The target is a response regulator transcription factor from Streptomyces, and the sequence used here may be a single domain of it.

Target sequence: MPGPARAAGEPHWKPSLGKVGRLTPRERETFLLLAEGLSNESMARRLYVTERTVRAHVAAVMAKLELDSRLAACLASYAFAVHSCTGRCPGMLAASHS

The site is mostly helical. The small side chains of Ala56, Ala59, Ala60 and Ala63 form a nonpolar patch, accompanied by Met62 and the positively charged Arg22, Arg52, Arg55 and Lys64. A loop from Glu66 to Ser69 adds acidic side chains and leads into Arg70.

The binder is an antibody Fv with the starting sequences VH: QVQLQESGPGLVKPSETLSLTCTVSGFSVSDGFNHWVRQAPGKGLEWLGVIVDSGVARYNTPFTSRLTISVDTSKNQFSLKLSSVTAADTAVYYCARIDDDESVHWGQGTLVTVSS VL: EIVLTQSPDFQSVTPKEKVTITCRASQSVEDDLHWYQQKPDQSPKLLIKHASTLESGIPSRFSGSGSGTDFTLTINSLEAEDAATYYCQQTFNYPLTFGQGTKLEIK

Computed backbone of the complex, before any changes:
Amino acid sequence: MPGPARAAGEPHWKPSLGKVGRLTPRERETFLLLAEGLSNESMARRLYVTERTVRAHVAAVMAKLELDSRLAACLASYAFAVHSCTGRCPGMLAASHS
Amino acid sequence: QVQLQESGPGLVKPSETLSLTCTVSGFSVSDGFNHWVRQAPGKGLEWLGVIVDSGVARYNTPFTSRLTISVDTSKNQFSLKLSSVTAADTAVYYCARIDDDESVHWGQGTLVTVSS
Amino acid sequence: EIVLTQSPDFQSVTPKEKVTITCRASQSVEDDLHWYQQKPDQSPKLLIKHASTLESGIPSRFSGSGSGTDFTLTINSLEAEDAATYYCQQTFNYPLTFGQGTKLEIK
């Protein structure tokens, strides 16, 4: 049921990119913001929620994407943003992230 | 009020499967984080795993091949199955739940003895 | 896996004295370190969450401090009812882990 682990030598967060559909809309917002490397306090301010809500969402993201650490979740978020670029990206859409 | 209660056989034979159920009241089992934790007699607490929302389970490393956590939404329950048990699996088993205000609710615990 | 090492394993303490229990994480857990109390034949009880936040209903003689890898639970003026085993727990990374426990007895 969990997707197979990727072959040795691949980043452990790479199989998680196929699991983003498991996230609720609020969890997805938190996931996308992880790429910025912000503290929970800063994310809470950005998302207009409490730090408690951010902690719950990060924990759910890590569980549902089968990621073991926040660092892995941040890397997966960044890779997801880059990978989700479709069509012509002038230099990378990452430059337009908030 | 959220309440959790473990149920299941208190005695299991070696090599068989330990099966426990946690009945949740006051909250939907399909929402949130539902955990299993155990404690061998005289020993410390050991996290076994979690099931999030009723979809995805995560397991402690030693248990990945023997442990299954699942949900039955019609009965508002989540369950633990631990296969191929030995005497080392004798423990008090707790279910636990973390609410959105970060309060933690524990069941009262049930002793499972693995003995021939 | 993040290993939590508590110190001491056991302590016998006179009532009214100050008690300090430490928890060292094998890598940073930021402030995602929590403290539990467990009395014989009872379920664990949350005392302190996120290193320093006192859970509702817990006496103010309990406090927590630290961040990163080094954490401390302090009981300021021990009561007889505080005889218990204390555990730290981290929720920063999977798998979730507990320290090995610190048993406090009253002299």
């Amino acid at each position: 049921m969990p997707g197979p682990a990727r072959a040795a030598g691949e980043p452990h967060w790479k199989p998680s990119l196929g699991k983003v559909g498991r996230l609720t809309p609020r969890e997805r917002e938190t996931f996308l913001l992880l790429a910025e490397g912000l503290s929970n306090e800063s994310m809470a301010r950005r998302l207009y929620v409490t730090e408690r809500t951010v902690r719950a969402h990060v924990a759910a993201v890590m569980a549902k994407l089968e990621l073991d650490s926040r660092l892995a979740a941040c890397l997966a978020s960044y890779a997801f943003a880059v990978h989700s670029c479709t069509g012509r990206c002038p230099g990378m859409l990452a430059a337009s992230h908030s | 009020q959220v309440q959790l209660q473990e149920s299941g056989p208190g005695l299991v034979k070696p090599s068989e499967t330990l099966s426990l159920t946690c009945t949740v009241s006051g909250f939907s089992v399909s929402d949130g984080f539902n955990h299993w934790v155990r404690q061998a007699p005289g020993k410390g607490l050991e996290w076994l795993g979690v099931i999030v929302d009723s979809g995805v389970a995560r397991y402690n490393t030693p248990f990945t091949s023997r442990l299954t956590i699942s949900v039955d939404t019609s009965k508002n329950q989540f369950s633990l199955k631990l296969s191929s048990v030995t005497a080392a699996d004798t423990a008090v088993y707790y279910c636990a739940r973390i609410d959105d205000d970060e309060s933690v609710h524990w069941g009262q615990g049930t002793l499972v003895t693995v003995s021939s | 896996e993040i290993v939590l090492t508590q110190s001491p394993d056991f302590q016998s303490v006179t009532p009214k004295e100050k008690v300090t229990i430490t928890c060292r994480a094998s890598q940073s857990v930021e402030d995602d370190l929590h403290w539990y109390q467990q009395k014989p034949d009872q379920s664990p009880k949350l005392l302190i969450k996120h290193a320093s936040t006192l859970e509702s209903g817990i006496p103010s003689r309990f406090s927590g401090s630290g961040s990163g890898t080094d954490f401390t639970l302090t009981i300021n003026s021990l009561e007889a009812e505080d005889a218990a085993t204390y555990y730290c727990q981290q929720t920063f990374n999977y798998p979730l882990t507990f320290g090995q426990g610190t048993k406090l007895e009253i002299k």

Numbering is sequential along each chain and follows no antibody scheme. Binder residues are marked VH or VL, and unmarked residues belong to the target. All structures and binding outcomes are computed predictions, with no experiment behind them. Each step mutates the template, meaning the best design so far, and is compared with it.

## Step 1: VH V56T

VH Val56, in CDR-H2, rests against Arg22 and Lys64. V56T keeps its branched shape and swaps a methyl group for a hydroxyl. With this mutation, the Fv is predicted to bind the target more tightly, and the variant becomes the template.

VH Thr56 keeps the contact with Lys64 but not with Arg22. Elsewhere, VL Tyr94 gains a hydrogen bond to the Ala59 backbone, and VH Val52 loses its contact with Ala63. The benefit may come from a small resettling of the interface, since the threonine itself adds no contact.

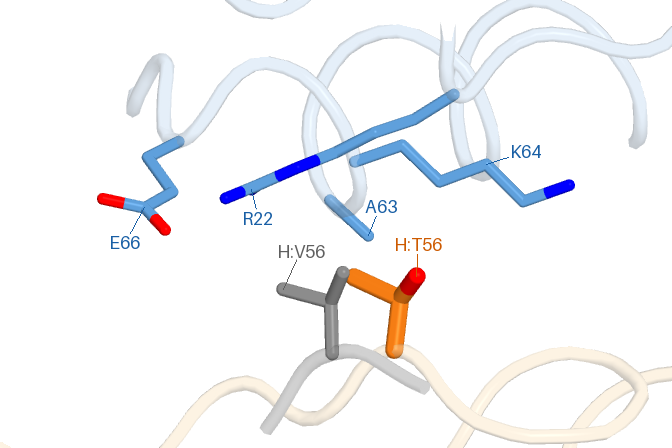
VH V56T, with the old side chain in gray, the new one in orange, and target residues Arg22, Ala63, Lys64 and Glu66 in blue. In every panel, a dashed line is a polar contact in that particular model; the discussion ignores those that don't recur across predictions.

## Step 2: VH D53L

VH Asp53, also in CDR-H2, forms a salt bridge with Lys64 while lying near the like charge of Glu27. With D53L installed, the Fv is expected to be a far inferior binder, so the template stays.

The variant cannot be placed reliably on the target. Leucine removes any repulsion from Glu27 but cannot pair with Lys64, which suggests that the salt bridge is worth more than the repulsion costs.

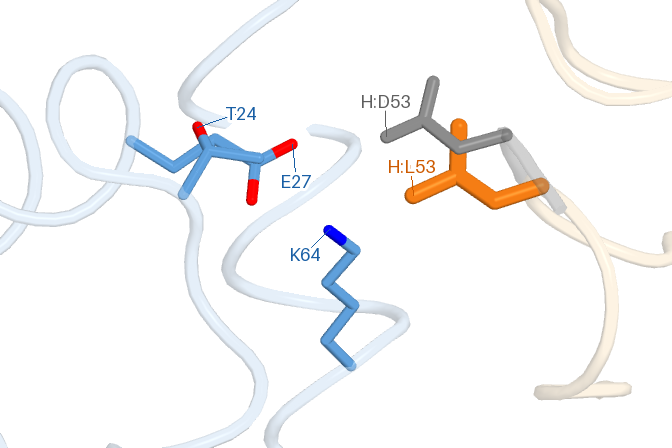
VH D53L with target residues Thr24, Glu27 and Lys64.

## Step 3: VH D53Y and VH E102Y

Tyrosines replace VH Asp53, the partner of Lys64, and VH Glu102 in CDR-H3, which lies against Arg52 and forms a salt bridge with Arg55. Set against the template, the variant is predicted to bind much more weakly and is dropped.

No dependable structure of the complex emerges. The loss of both salt bridges is a plausible cause, though the share of each mutation is unknown.

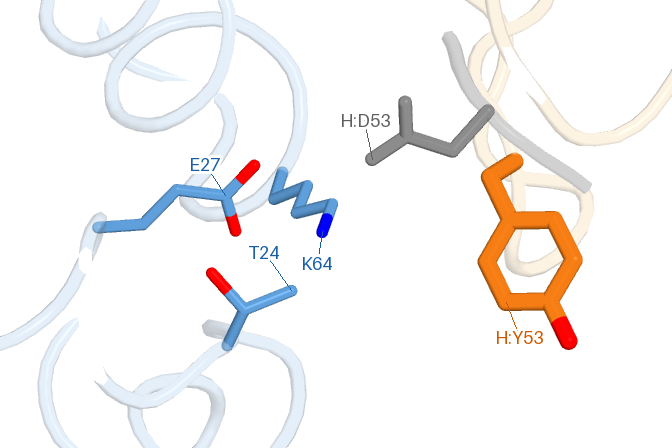
VH D53Y with target residues Thr24, Glu27 and Lys64.

## Step 4: VH D53S and VH E102D

D53S puts a small, neutral side chain opposite Lys64, while E102D shortens the acid that pairs with Arg55. Applied to the template, these mutations strongly disfavor modelled binding, and neither is kept.

The binding mode is again uncertain. Serine probably cannot stand in for a charge, and aspartate may fall short of Arg55. The change at VH 53 could account for the whole loss, however, so the cost of E102D remains open.

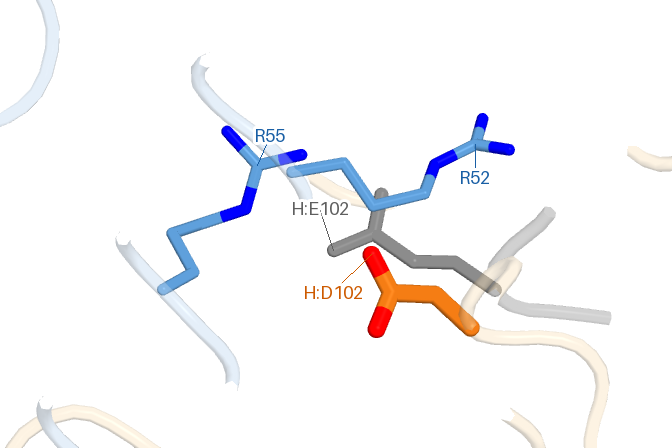
VH E102D with target residues Arg52 and Arg55.

## Step 5: VH D100P and VL Y94L

VH Asp100, in CDR-H3, only grazes Arg52. VL Tyr94, in CDR-L3, sits against Met62 and Ala63, hydrogen-bonds to the Ala59 backbone, and pairs its own backbone with that of Asp68. With D100P and Y94L, predicted engagement of the target wanes sharply, and the template stands.

The model settles on no trustworthy arrangement. Leucine lacks the ring and hydroxyl of tyrosine, and proline may distort CDR-H3, so either mutation could be responsible.

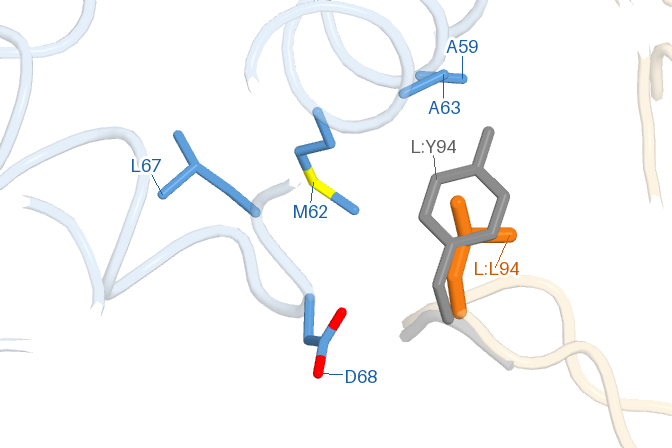
VL Y94L, with the variant laid onto the template's pose, beside target residues Ala59, Met62, Ala63, Leu67 and Asp68.

## Step 6: VH D100E and VL Y94L

Y94L again removes the ring lying on Met62 and Ala63, this time with D100E, which lengthens the acid near Arg52. Judged against the template, the pair confers greatly diminished predicted binding and is set aside.

The contacts are too uncertain to read. Because the loss recurs with a conservative change at VH 100, the shared Y94L is the likelier cause, although it is not tested alone.

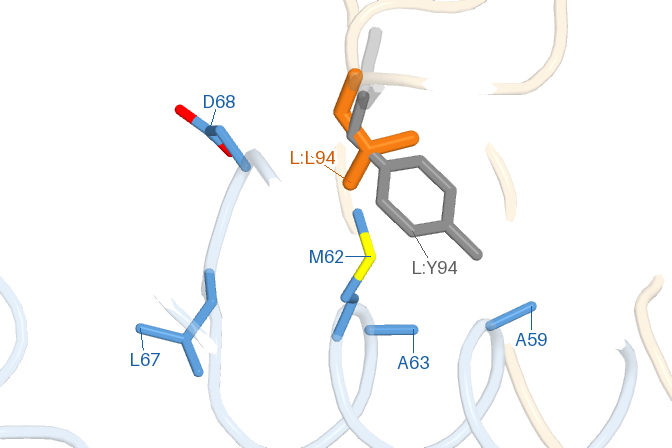
VL Y94L with target residues Ala59, Met62, Ala63, Leu67 and Asp68.

## Step 7: VL D32E and VL L96Y

VL Asp32, in CDR-L1, brushes Arg55, and VL Leu96, in CDR-L3, has no consistent contact with the target. Once D32E and L96Y are in place, the Fv is computed to bind more tightly. Both join VH V56T in the template.

VL Glu32 lightly touches Asn40 and Arg55, and VL Tyr96 just reaches Ala59. These faint contacts do not clearly explain the gain. The larger side chains may fill space at the interface, but neither can be credited separately.

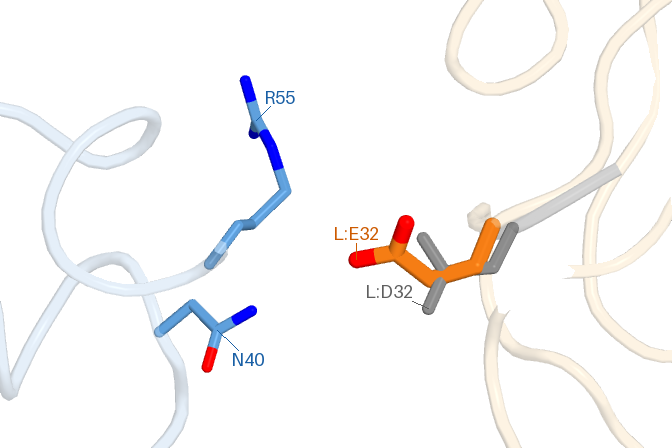
VL D32E with target residues Asn40 and Arg55.

## Step 8: VH R58Y and VH E102D

VH Arg58, in CDR-H2, hydrogen-bonds to the backbones of Met62 and Leu67, lies against Ala63 and Glu66, and forms a salt bridge with Asp68. VH Glu102 pairs with Arg55. With R58Y and E102D installed, the Fv is predicted to be a much poorer binder, and the template is unchanged.

The prediction gives no firm placement. Tyrosine offers neither the charge of arginine nor its multiple hydrogen-bond donors, which is a likely reason, and the shorter acid at VH 102 may contribute.

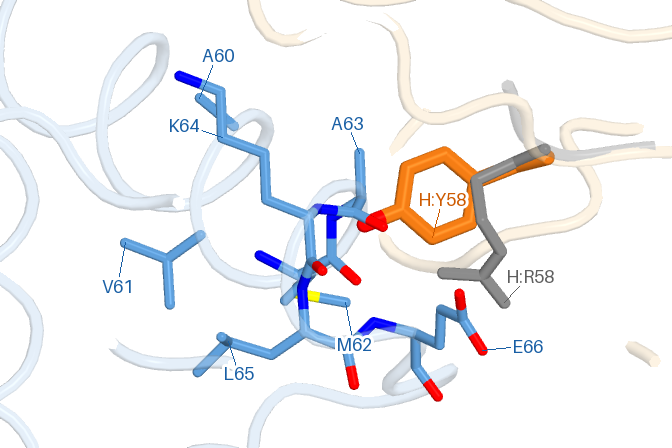
VH R58Y, with the variant laid onto the template's pose, beside target residues Ala60 through Glu66.

## Step 9: VH R58W and VH D101E

Tryptophan replaces the arginine that holds Asp68 and the nearby backbone. Glutamate replaces VH Asp101, a CDR-H3 residue in marginal contact with Arg52. In the computed comparison with the template, the variant binds far more weakly and is discarded.

How it would sit on the target is unresolved. D101E preserves the charge at a peripheral position, so suspicion falls mainly on R58W, whose bulky, neutral ring is unlikely to reproduce the polar network.

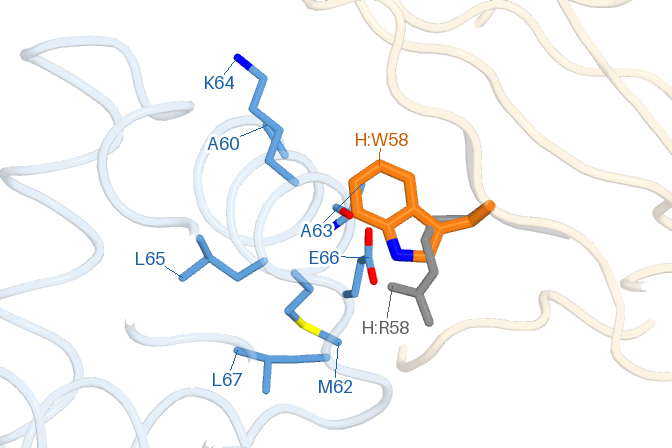
VH R58W, with the variant laid onto the template's pose, beside target residues Ala60 and Met62 through Leu67.

## Step 10: VH F33I

VH Phe33, in CDR-H1, covers Ala56, Ala59 and Ala60. Applied to the template, F33I heavily disfavors predicted binding, so the phenylalanine stays.

VH Ile33 makes no lasting contact with the target, and a new contact between VL Tyr94 and Asp68 does not compensate. Alanines project very little, so the binder presumably has to supply the reach and surface area. Isoleucine is hydrophobic too, but appears too short to do the work of the ring.

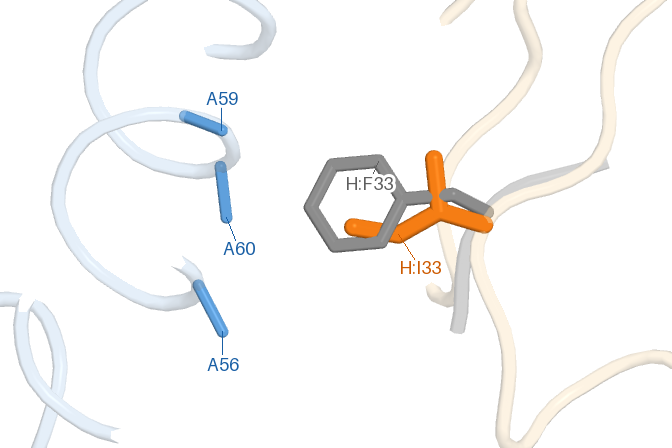
VH F33I with target residues Ala56, Ala59 and Ala60.

## Step 11: VL H50E and VL N93L

VL His50, in CDR-L2, leans on Arg55 and hydrogen-bonds to it. VL Asn93, in CDR-L3, lies against Asp68 and Ser69. With H50E and N93L, modelled engagement of the target falls steeply, and neither mutation is carried forward.

No reliable complex is available to explain the result. Glutamate might attract Arg55 but gives up the histidine ring, while leucine brings a nonpolar group to a polar loop. Either could be costly.

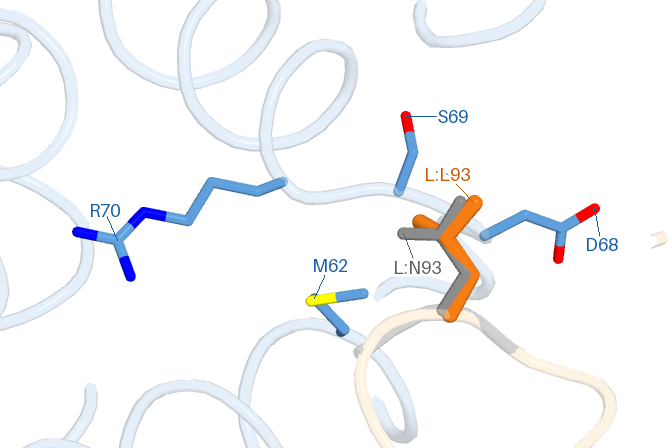
VL N93L, with the variant laid onto the template's pose, beside target residues Met62, Asp68, Ser69 and Arg70.

## Step 12: VH R58S and VH D100Y

R58S truncates the arginine that bonds to Met62, Leu67 and Asp68, and D100Y places a ring where aspartate skims Arg52. Judged against the template, the pair is expected to diminish binding greatly and is not adopted.

VH Ser58 retains only the contact with Ala63. VH Tyr100 meets Ala56, and VL Asn93 gains a hydrogen bond to the Arg70 backbone. These additions apparently fall well short of replacing the arginine's salt bridge and hydrogen bonds.

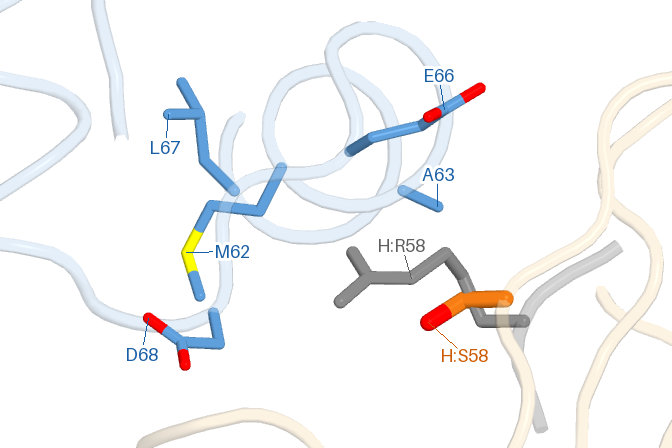
VH R58S with target residues Met62, Ala63, Glu66, Leu67 and Asp68.

## Step 13: VH E102M and VL N93H

E102M removes the charge from the residue that contacts Arg52 and Arg55, and N93H replaces the asparagine beside Asp68 and Ser69. With both mutations, the Fv is predicted to bind far more loosely, so the template is retained.

VH Met102 has no stable contact with the target. VL His93 keeps the asparagine's contacts and adds a hydrogen bond to the Asp68 backbone, while VL Asp31 and VL Glu32 form salt bridges with Arg55. The lost contacts at VH 102 are the likelier cause, which suggests that other acids reaching Arg55 are no substitute.

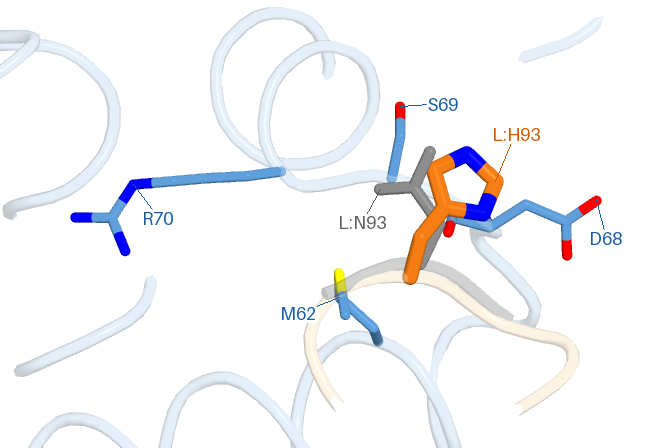
VL N93H with target residues Met62, Asp68, Ser69 and Arg70.

## Step 14: VH R58L and VH E102Y

Leucine replaces the arginine paired with Asp68, and tyrosine replaces the glutamate paired with Arg55. With R58L and E102Y installed, the Fv is modelled as a far inferior binder, and the variant is dropped.

Its position on the target is poorly defined. Neither new side chain can form a salt bridge, so the Fv probably loses its hold on both the loop and the helix, though the effects cannot be separated.

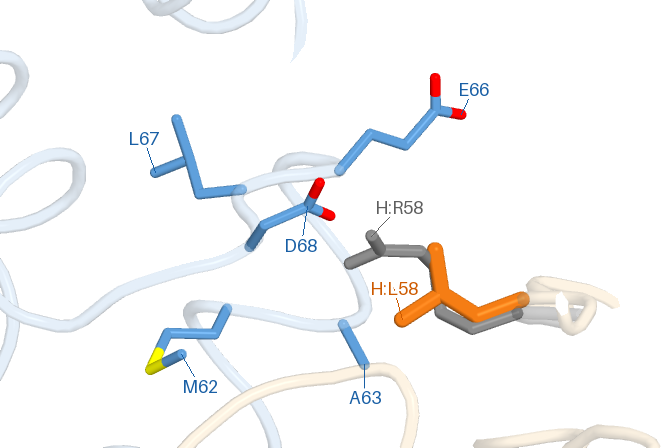
VH R58L, with the variant laid onto the template's pose, beside target residues Met62, Ala63, Glu66, Leu67 and Asp68.

## Step 15: VH T56Y and VH D101Y

Tyrosines replace VH Thr56, which rests on Lys64, and VH Asp101, which only just meets Arg52. Set against the template, the variant is predicted to bind more tightly, and both mutations are kept.

VH Tyr56 contacts Arg22 as well as Lys64, while VH Tyr101 still only grazes Arg52. A ring lying along the two long basic side chains may help. Valine at VH 56 also touches both, however, so reaching Arg22 is not a full explanation, and D101Y may contribute.

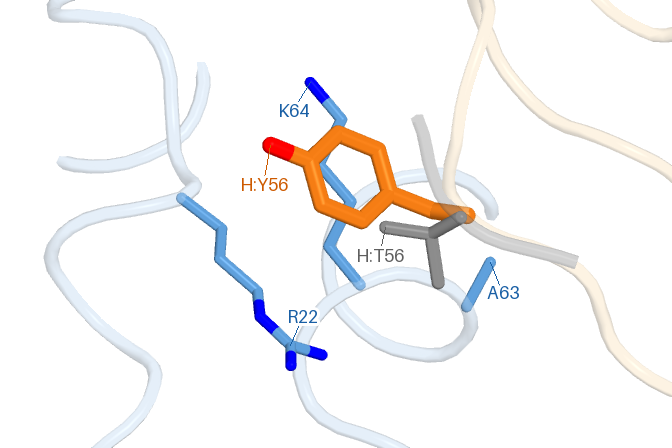
VH T56Y with target residues Arg22, Ala63 and Lys64.

## The resulting design

The best design of the series is the step 15 variant, which differs from the start by VH V56Y, VH D101Y, VL D32E and VL L96Y. It is predicted to bind far better than the starting Fv, and its interface is modelled with confidence.

Final sequences: VH: QVQLQESGPGLVKPSETLSLTCTVSGFSVSDGFNHWVRQAPGKGLEWLGVIVDSGYARYNTPFTSRLTISVDTSKNQFSLKLSSVTAADTAVYYCARIDDYESVHWGQGTLVTVSS VL: EIVLTQSPDFQSVTPKEKVTITCRASQSVEDELHWYQQKPDQSPKLLIKHASTLESGIPSRFSGSGSGTDFTLTINSLEAEDAATYYCQQTFNYPYTFGQGTKLEIK

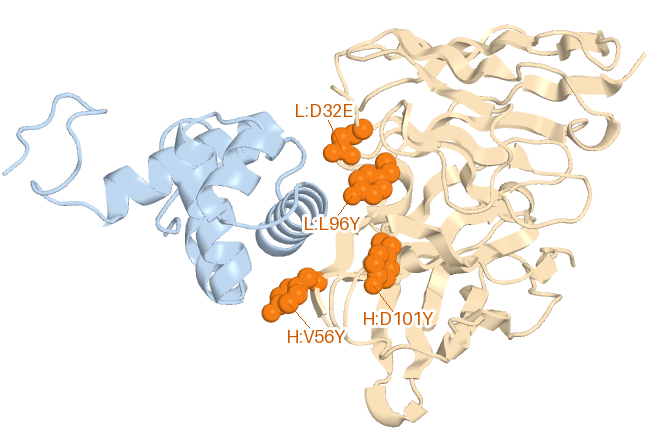
The whole final complex, with the target in pale blue, the binder in pale orange, and side chains that differ from the start as orange spheres.

## What the target wants from a binder

The predictions favor aromatic rings over the alanine-rich helix, with matched charges around them. VH Phe33 covers Ala56, Ala59 and Ala60, and VL Tyr94 combines contact with Met62 and Ala63 with hydrogen bonds to the target backbone. Among the charges, they favor aspartate at VH 53 for Lys64, glutamate at VH 102 for Arg55, and arginine at VH 58 for Asp68 and the adjoining backbone. Single mutations support the choices at VH 33 and VH 53, while the others are inferred from paired mutations.

The predicted gains come at positions around this core. The favored combinations are tyrosines at VH 56 and VH 101, and glutamate at VL 32 with tyrosine at VL 96.

The predictions argue against trading the central rings for aliphatic side chains, neutralizing the salt-bridging residues, or replacing VL His50 and VL Asn93 together with glutamate and leucine. Where a variant loses a core interaction, extra contacts elsewhere do not restore its predicted binding.